Designing a minibinder for the core-binding (CB) domain-containing protein of Halomonas caseinilytica

Target sequence: MGITVRRRAARNRWVITETSERGRHQRTFKTAEEAEEYATKRRAELNEAAFMGVMGRTQRRSFMEGLLRWVDEYDTESQAGSIRQVAAWFNDNAEGVLLGHETVDAARRMQKTLRKQGLGQSTINNRTQVVKRVLALAYREWDWLDQPLDAKLRKPTPKNERHIYLTQGDVRRLIDEAAPDEICQRSAE

Starting minibinder: SKEELEEAYEKFEKQAGRDFIKTLEELEKESKKKGGTAKDQYKDLVIAVRAYQRRERKFIEKVL

This is the structural model for those sequences.
């Protein structure tokens, strides 16, 4: 079983041949660089699967493995800061934790710790969402989880701030009734 | 044996995880010296992830 790369001389194309118990499969690429990148990635995937099969760990991946895969496979630019902080916290406080209920429990401890440290609710929400996203991907995309554990991890409730409506100097004939979560009217000036 | 491989992998994962965080911290220091941006934070994250993955691939190749 193996992966070979060769140049198809007649068309200046690069062919990847994958041979397995199921047979041979071929893919073509326009450049050697594309072919070598694919072959390298594919060999790594096959080696990882074989290694995990030997260990019997095909279903039990760590949270850190999930976090790394998310960064590798998806555009995470908008979450990069939160991802760094979550990775550091888990490395310090839940090193090696497996994807599963243990991840949810660790994330709840993280939320409590961050509140004690005085971090704002939006920051805690962003870090919680990192964990929820990894759990969701592990279930929905990777089959590393067999249930949607992201639903069991709640984001902190936002601070419920009541905005005081400021009427401009004009007299309004209608009286607005105060309600929870009312939007504050900006001061005219 | 399976038990030896699992123990070796657990040791690798813990050390690689610590090194991953250290790499992020070092990259952050270098980025701040140059006035780094949010895009630089993302690039540093990807660099560190790929370094971890290269180490893992080499580890698996050695034990297979």

All structures and binding effects here are computed rather than measured.

1. Would Q41F and Q53L hurt how this binder sticks to the target? Result: Yes, they are predicted to hurt badly. The binder's Phe41 rests against target Ala80 and Arg84, and its Leu53 adds target Leu68 to an existing contact with Asp72. But binder Tyr9 loses its hydrogen bond to target Glu65, and binder Arg18 its salt bridge to target Glu95. Those polar links may be worth more than the extra packing. The starting sequence remains the working design.

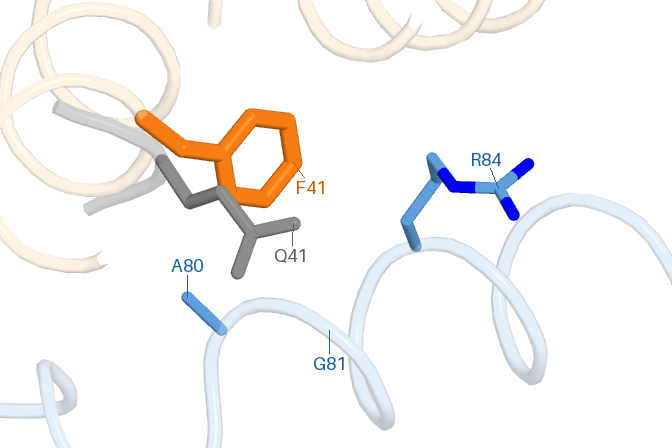
Q41F beside target Ala80, Gly81 and Arg84, with the old side chain in gray, the new one in orange and target residues in blue. Dashes in these pictures mark polar contacts in a single prediction; the text follows the consensus of the predictions, so the two can differ.

2. Would V49K and V63L disrupt binding? Result: No, predicted binding looks about the same. The binder's Lys49 keeps valine's contacts with target Leu68 and Val71 and adds a salt bridge to Asp72, while binder Leu63 still lies against target Phe51. The new charge pair may only just repay the cost of putting lysine against a greasy patch. Neither mutation is kept.

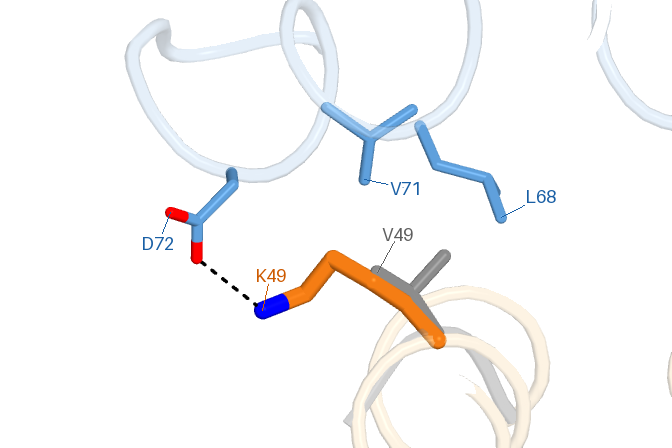
V49K with target Leu68, Val71 and Asp72.

3. What effect do I21M and R57E have on binding? Result: Favourable, as predicted binding improves. In the binder's first helix, Met21 meets the same target residues as isoleucine did: Ala87, Ala88 and Asn91. In its second helix, Glu57 stays against target Ala44. Binder Arg18 gains a backbone hydrogen bond with target Asn91. Flexible, unbranched methionine may let the first helix settle more closely, though either mutation could be responsible. This candidate becomes the working design.

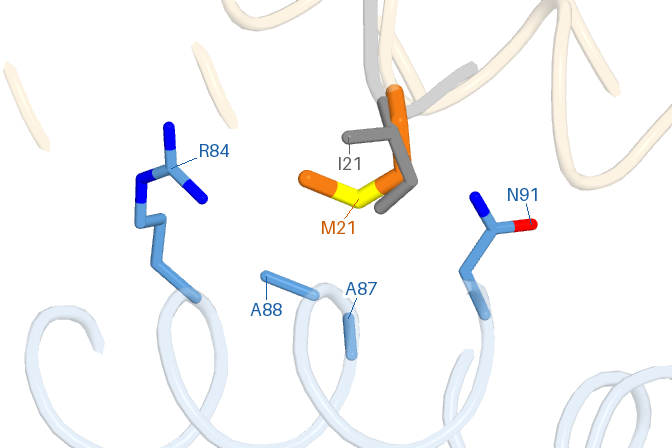
I21M with target Arg84, Ala87, Ala88 and Asn91.

4. How do E28S and R50M affect the bound state? Result: It is predicted to be strongly destabilised, and no reliable binding pose emerges. In the working design, binder Glu28 forms a salt bridge with target Arg84, and binder Arg50 forms one with target Asp72. Neither serine nor methionine can supply those charges. The bridges probably help position the binder, but removing them together hides which matters more. The candidate is dropped.

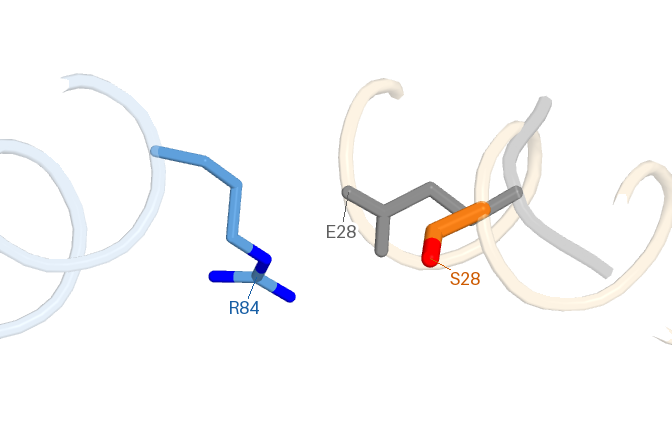
E28S laid onto the earlier design's pose, beside target Arg84.

5. Would K14Y and E61L weaken the binder's hold? Result: Yes, they are predicted to weaken it. The binder's Lys14 lies against Glu95 and Gly96 in a target loop, whereas Tyr14 keeps only Glu95 and has no positive charge to complement it. Binder position 61 just grazes target Asn47 either way, so leucine finds little to bury itself against. The backbone hydrogen bond from binder Arg18 to target Asn91 also disappears. The working design stands.

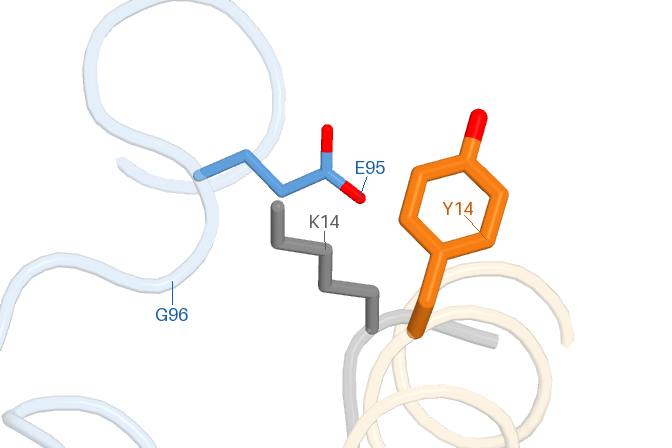
K14Y with target Glu95 and Gly96.

6. Would E6Q and G17V disrupt binding? Result: No, modelled binding is essentially undisturbed. The binder's Gln6 stays against target Met55 and adds a hydrogen bond to its backbone, something an amide can donate and a charged glutamate cannot. Binder Val17 reaches target Met64, which glycine did not. However, binder Arg18 loses its backbone hydrogen bond with target Asn91, so gains and losses may cancel. The pair is not adopted.

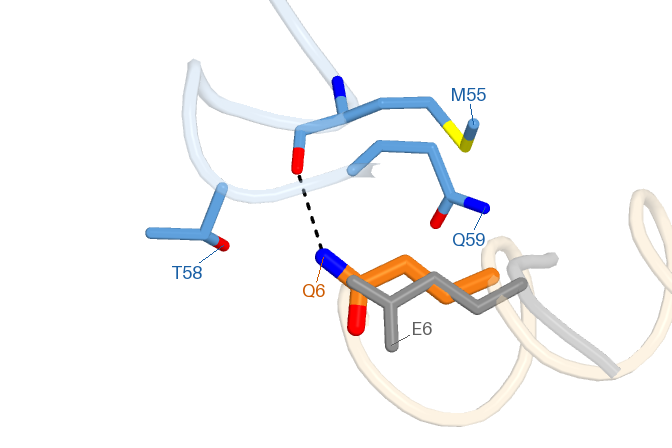
E6Q with target Met55, Thr58 and Gln59.

7. What do Q53R and L64F do to binding? Result: The effect is unfavourable, and predicted binding suffers. The binder's Arg53 turns a hydrogen bond with target Asp72 into a salt bridge. At the binder's tail, Phe64 adds target Ala50 and Val54 to leucine's contacts with Asn47 and Phe51. Yet binder Phe59 comes away from target Phe51, and the Arg18 backbone bond to target Asn91 is lost. The larger side chains may be displacing useful contacts elsewhere. Both are discarded.

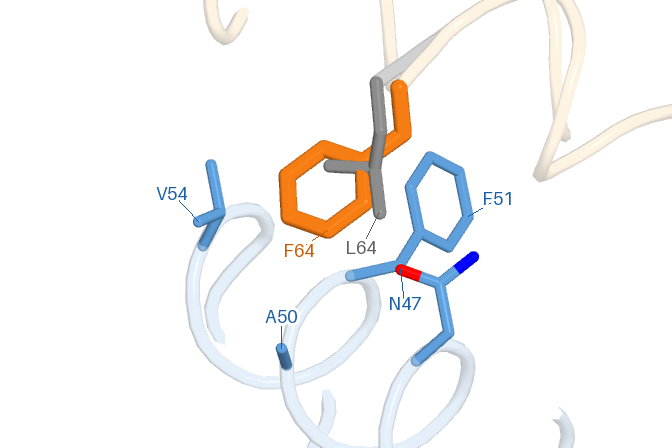
L64F with target Asn47, Ala50, Phe51 and Val54.

8. How would you describe the impact of K14E and R18Q on the bound state? Result: It is greatly destabilised in the prediction. Binder Glu14 puts a negative charge next to target Glu95. Binder Gln18 gives up arginine's salt bridge to that same glutamate and its backbone hydrogen bond with target Asn91. An acidic loop that faced positive side chains now faces a like charge, a plausible reason for the drop. The working design keeps Lys14 and Arg18.

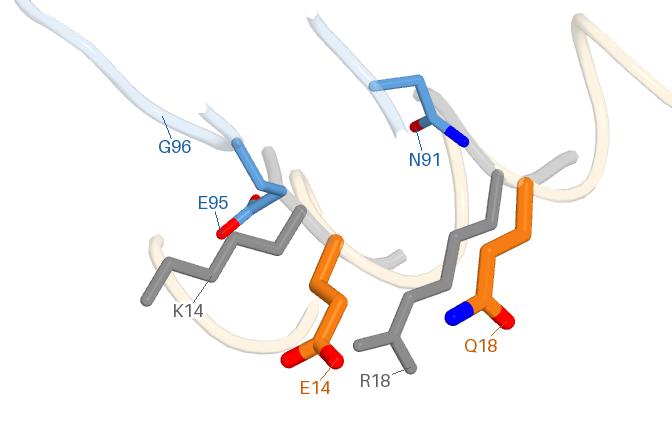
K14E and R18Q with target Asn91, Glu95 and Gly96.

9. Would E6Q and E56H hurt how the binder sticks? Result: No, they should actually help. The binder's Glu56 sits uncomfortably close to target Glu48 and Glu65, whereas His56 lies against Glu65 and hydrogen-bonds to it. Binder Gln6 now bonds to the backbone of target Arg60. Nearby, binder Tyr9 trades target Met55 for Arg61 and a hydrogen bond to the Ser62 backbone, and binder Glu10 meets target Leu98. E6Q brought no net gain in candidate 6, which hints that relieving the repulsion at position 56 matters, although E56H is never tested alone. Both mutations join the working design.

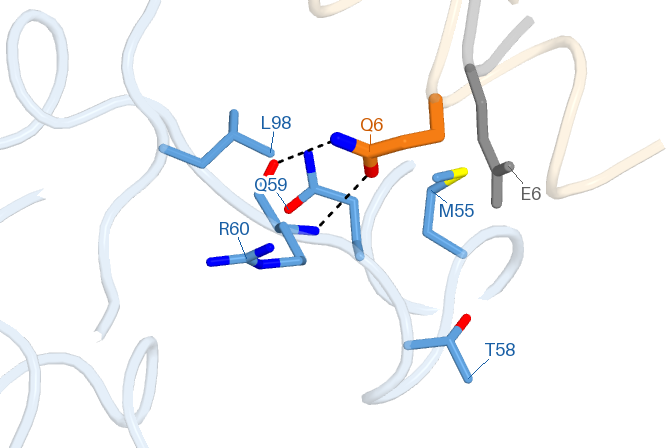
E6Q with target Met55, Thr58, Gln59, Arg60 and Leu98.

10. Would R54A and L64A disrupt binding? Result: No, computed binding hardly changes. Binder position 54 has no lasting contact with the target as either arginine or alanine. Shortening binder Leu64 gives up target Asn47 and Ala50 and leaves only a faint touch on Val54, so the last residue appears to contribute little. The working design stays as it is.

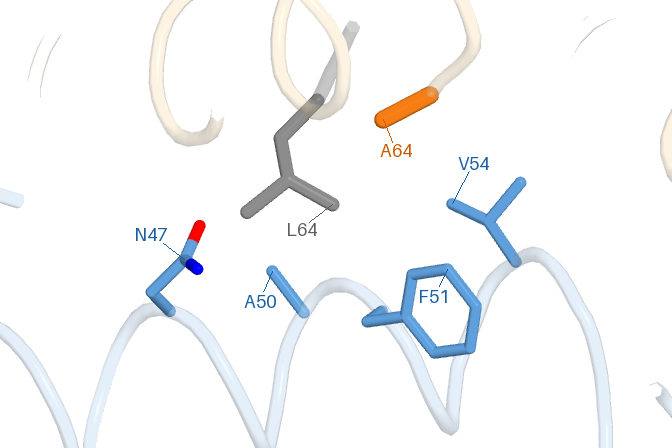
L64A with target Asn47, Ala50, Phe51 and Val54.

11. What is the effect of K2A and L64Q on binding? Result: Neutral, with predicted binding about level. Binder Ala2 lacks lysine's reach to target Met55 and only skims Gln59. Binder Gln64 brushes target Ala50 and Val54, and binder Ile60 loses touch with target Asn47. Both ends of the binder loosen at no clear cost, suggesting that they are peripheral to the interface. Neither mutation is carried forward.

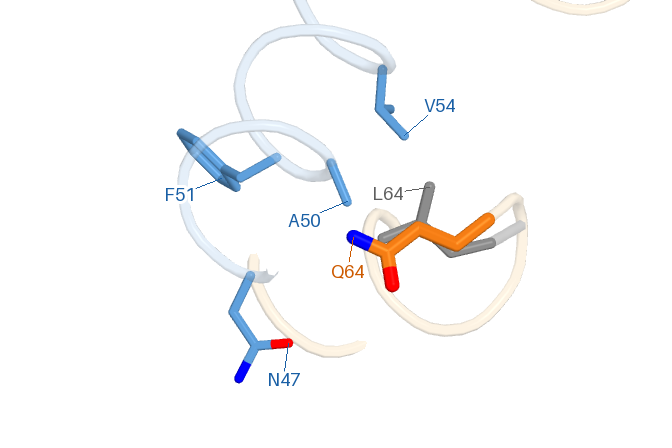
L64Q with target Asn47, Ala50, Phe51 and Val54.

12. How do K2M and F20L affect the bound state? Result: The modelled complex is much less stable. Binder Met2 adds target Val54 to its contact with Met55, and binder Leu20 still meets target Leu68, though with a smaller side chain than phenylalanine. Meanwhile, binder Gln6 and Tyr9 lose their contacts with target Arg60 and Arg61, respectively. Either a poorer fit at position 20 or a tug from Met2 could shift the first helix. The candidate is set aside.

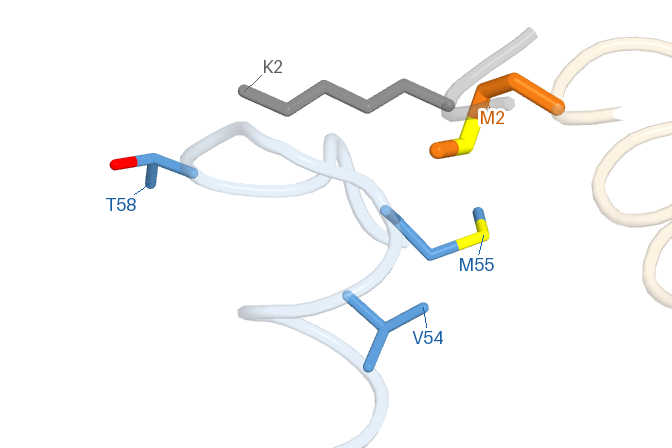
K2M with target Val54, Met55 and Thr58.

13. Would E10N and F20H hurt the binder's grip? Result: Yes, severely by prediction, and the binder finds no dependable placement. In the working design, binder Glu10 lies against target Leu98 and binder Phe20 against target Leu68. Asparagine is shorter than glutamate, and histidine is a more polar partner for leucine than phenylalanine is. Together with candidate 12, this points toward a need for a large hydrophobic ring at position 20, though neither candidate isolates it. The working design is unchanged.

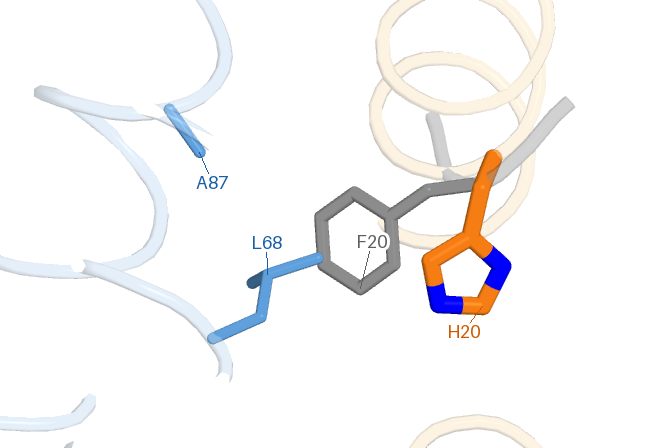
F20H laid onto the earlier design's pose, with target Leu68 and Ala87.

14. Would E13I and M21Y disrupt binding? Result: Yes, predicted binding is badly disrupted. Binder Ile13 removes a like charge near target Glu65 but forfeits glutamate's hydrogen bond to target Ser62. Binder Tyr21 hydrogen-bonds to target Arg84, yet loses methionine's contact with Ala87. Further along the helix, Gln6 and Tyr9 slip from target Arg60 and Arg61 back to Met55. The rigid ring may fit poorly over this alanine patch, and the lost serine bond may add to the cost. Neither mutation is kept.

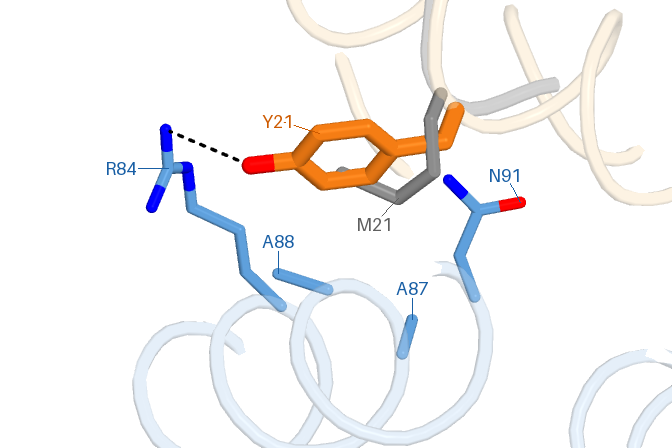
M21Y with target Arg84, Ala87, Ala88 and Asn91.

15. What effect do K14N and M21Y have on binding? Result: Strongly unfavourable, according to the prediction. Binder Asn14, short and uncharged, scarcely reaches target Glu95 and Gly96. Binder Tyr21 again meets target Ala88 and Asn91 but not Ala87, and binder Gln6 and Tyr9 again leave target Arg60 and Arg61. The same shift with a different partner mutation casts suspicion on the tyrosine, though losing Lys14 may hurt too. This candidate is also dropped.

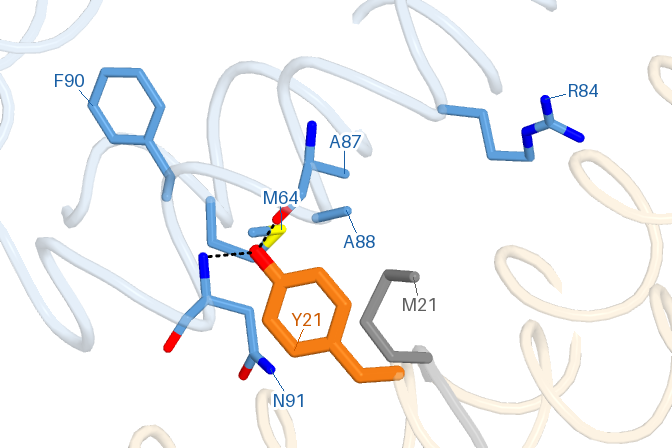
M21Y with target Met64, Arg84, Ala87, Ala88, Phe90 and Asn91.

The best design overall is candidate 9, which carries E6Q, I21M, E56H and R57E. It is predicted to bind far better than the starting minibinder, and its modelled interface is a confident one.

Final sequence: SKEELQEAYEKFEKQAGRDFMKTLEELEKESKKKGGTAKDQYKDLVIAVRAYQRRHEKFIEKVL

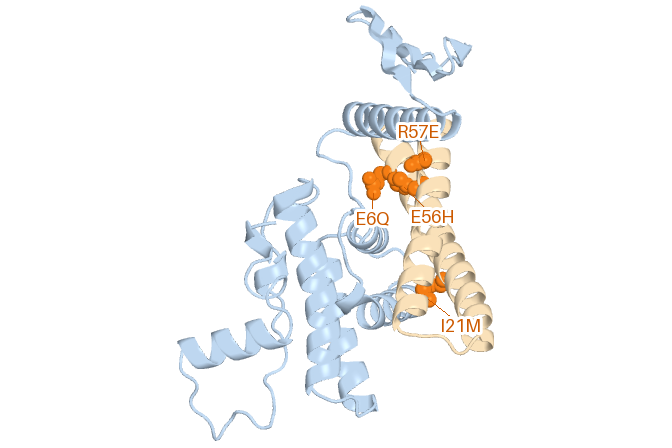
The final complex, with the target in pale blue, the binder in pale orange and side chains that differ from the start as orange spheres.

So what does this target want from a binder? Mutations came in pairs, so preferences at single positions are inferences. The predictions favour a hydrophobic centre, with binder Phe20 against target Leu68 and a flexible Met21 over target Ala87, Ala88 and Asn91. Binder Tyr42, Leu45, Val49 and Tyr52 extend that surface across target Leu68, Val71, Ala80 and Ile83, though of these only position 49 was varied.

Around the centre, the predictions favour matched charges and hydrogen bonds. Binder Lys14 and Arg18 suit target Glu95, binder Glu28 pairs with target Arg84, and binder Arg50 is worth keeping near target Asp72. Target Glu65 appears to prefer a hydrogen-bonding histidine to an acid at binder position 56. Binder Gln6, Tyr9 and Glu13 hold the target loop from Arg60 to Ser62.

The predictions argue against stripping out those charge pairs, placing an acid at binder position 14, using a smaller or more polar residue at 20, or putting tyrosine at 21. Binder positions 2, 54 and 64 tolerate alanine, while the candidates with methionine at 2 or phenylalanine at 64 fare worse. Extra local contact is a poor trade when the polar links elsewhere come undone.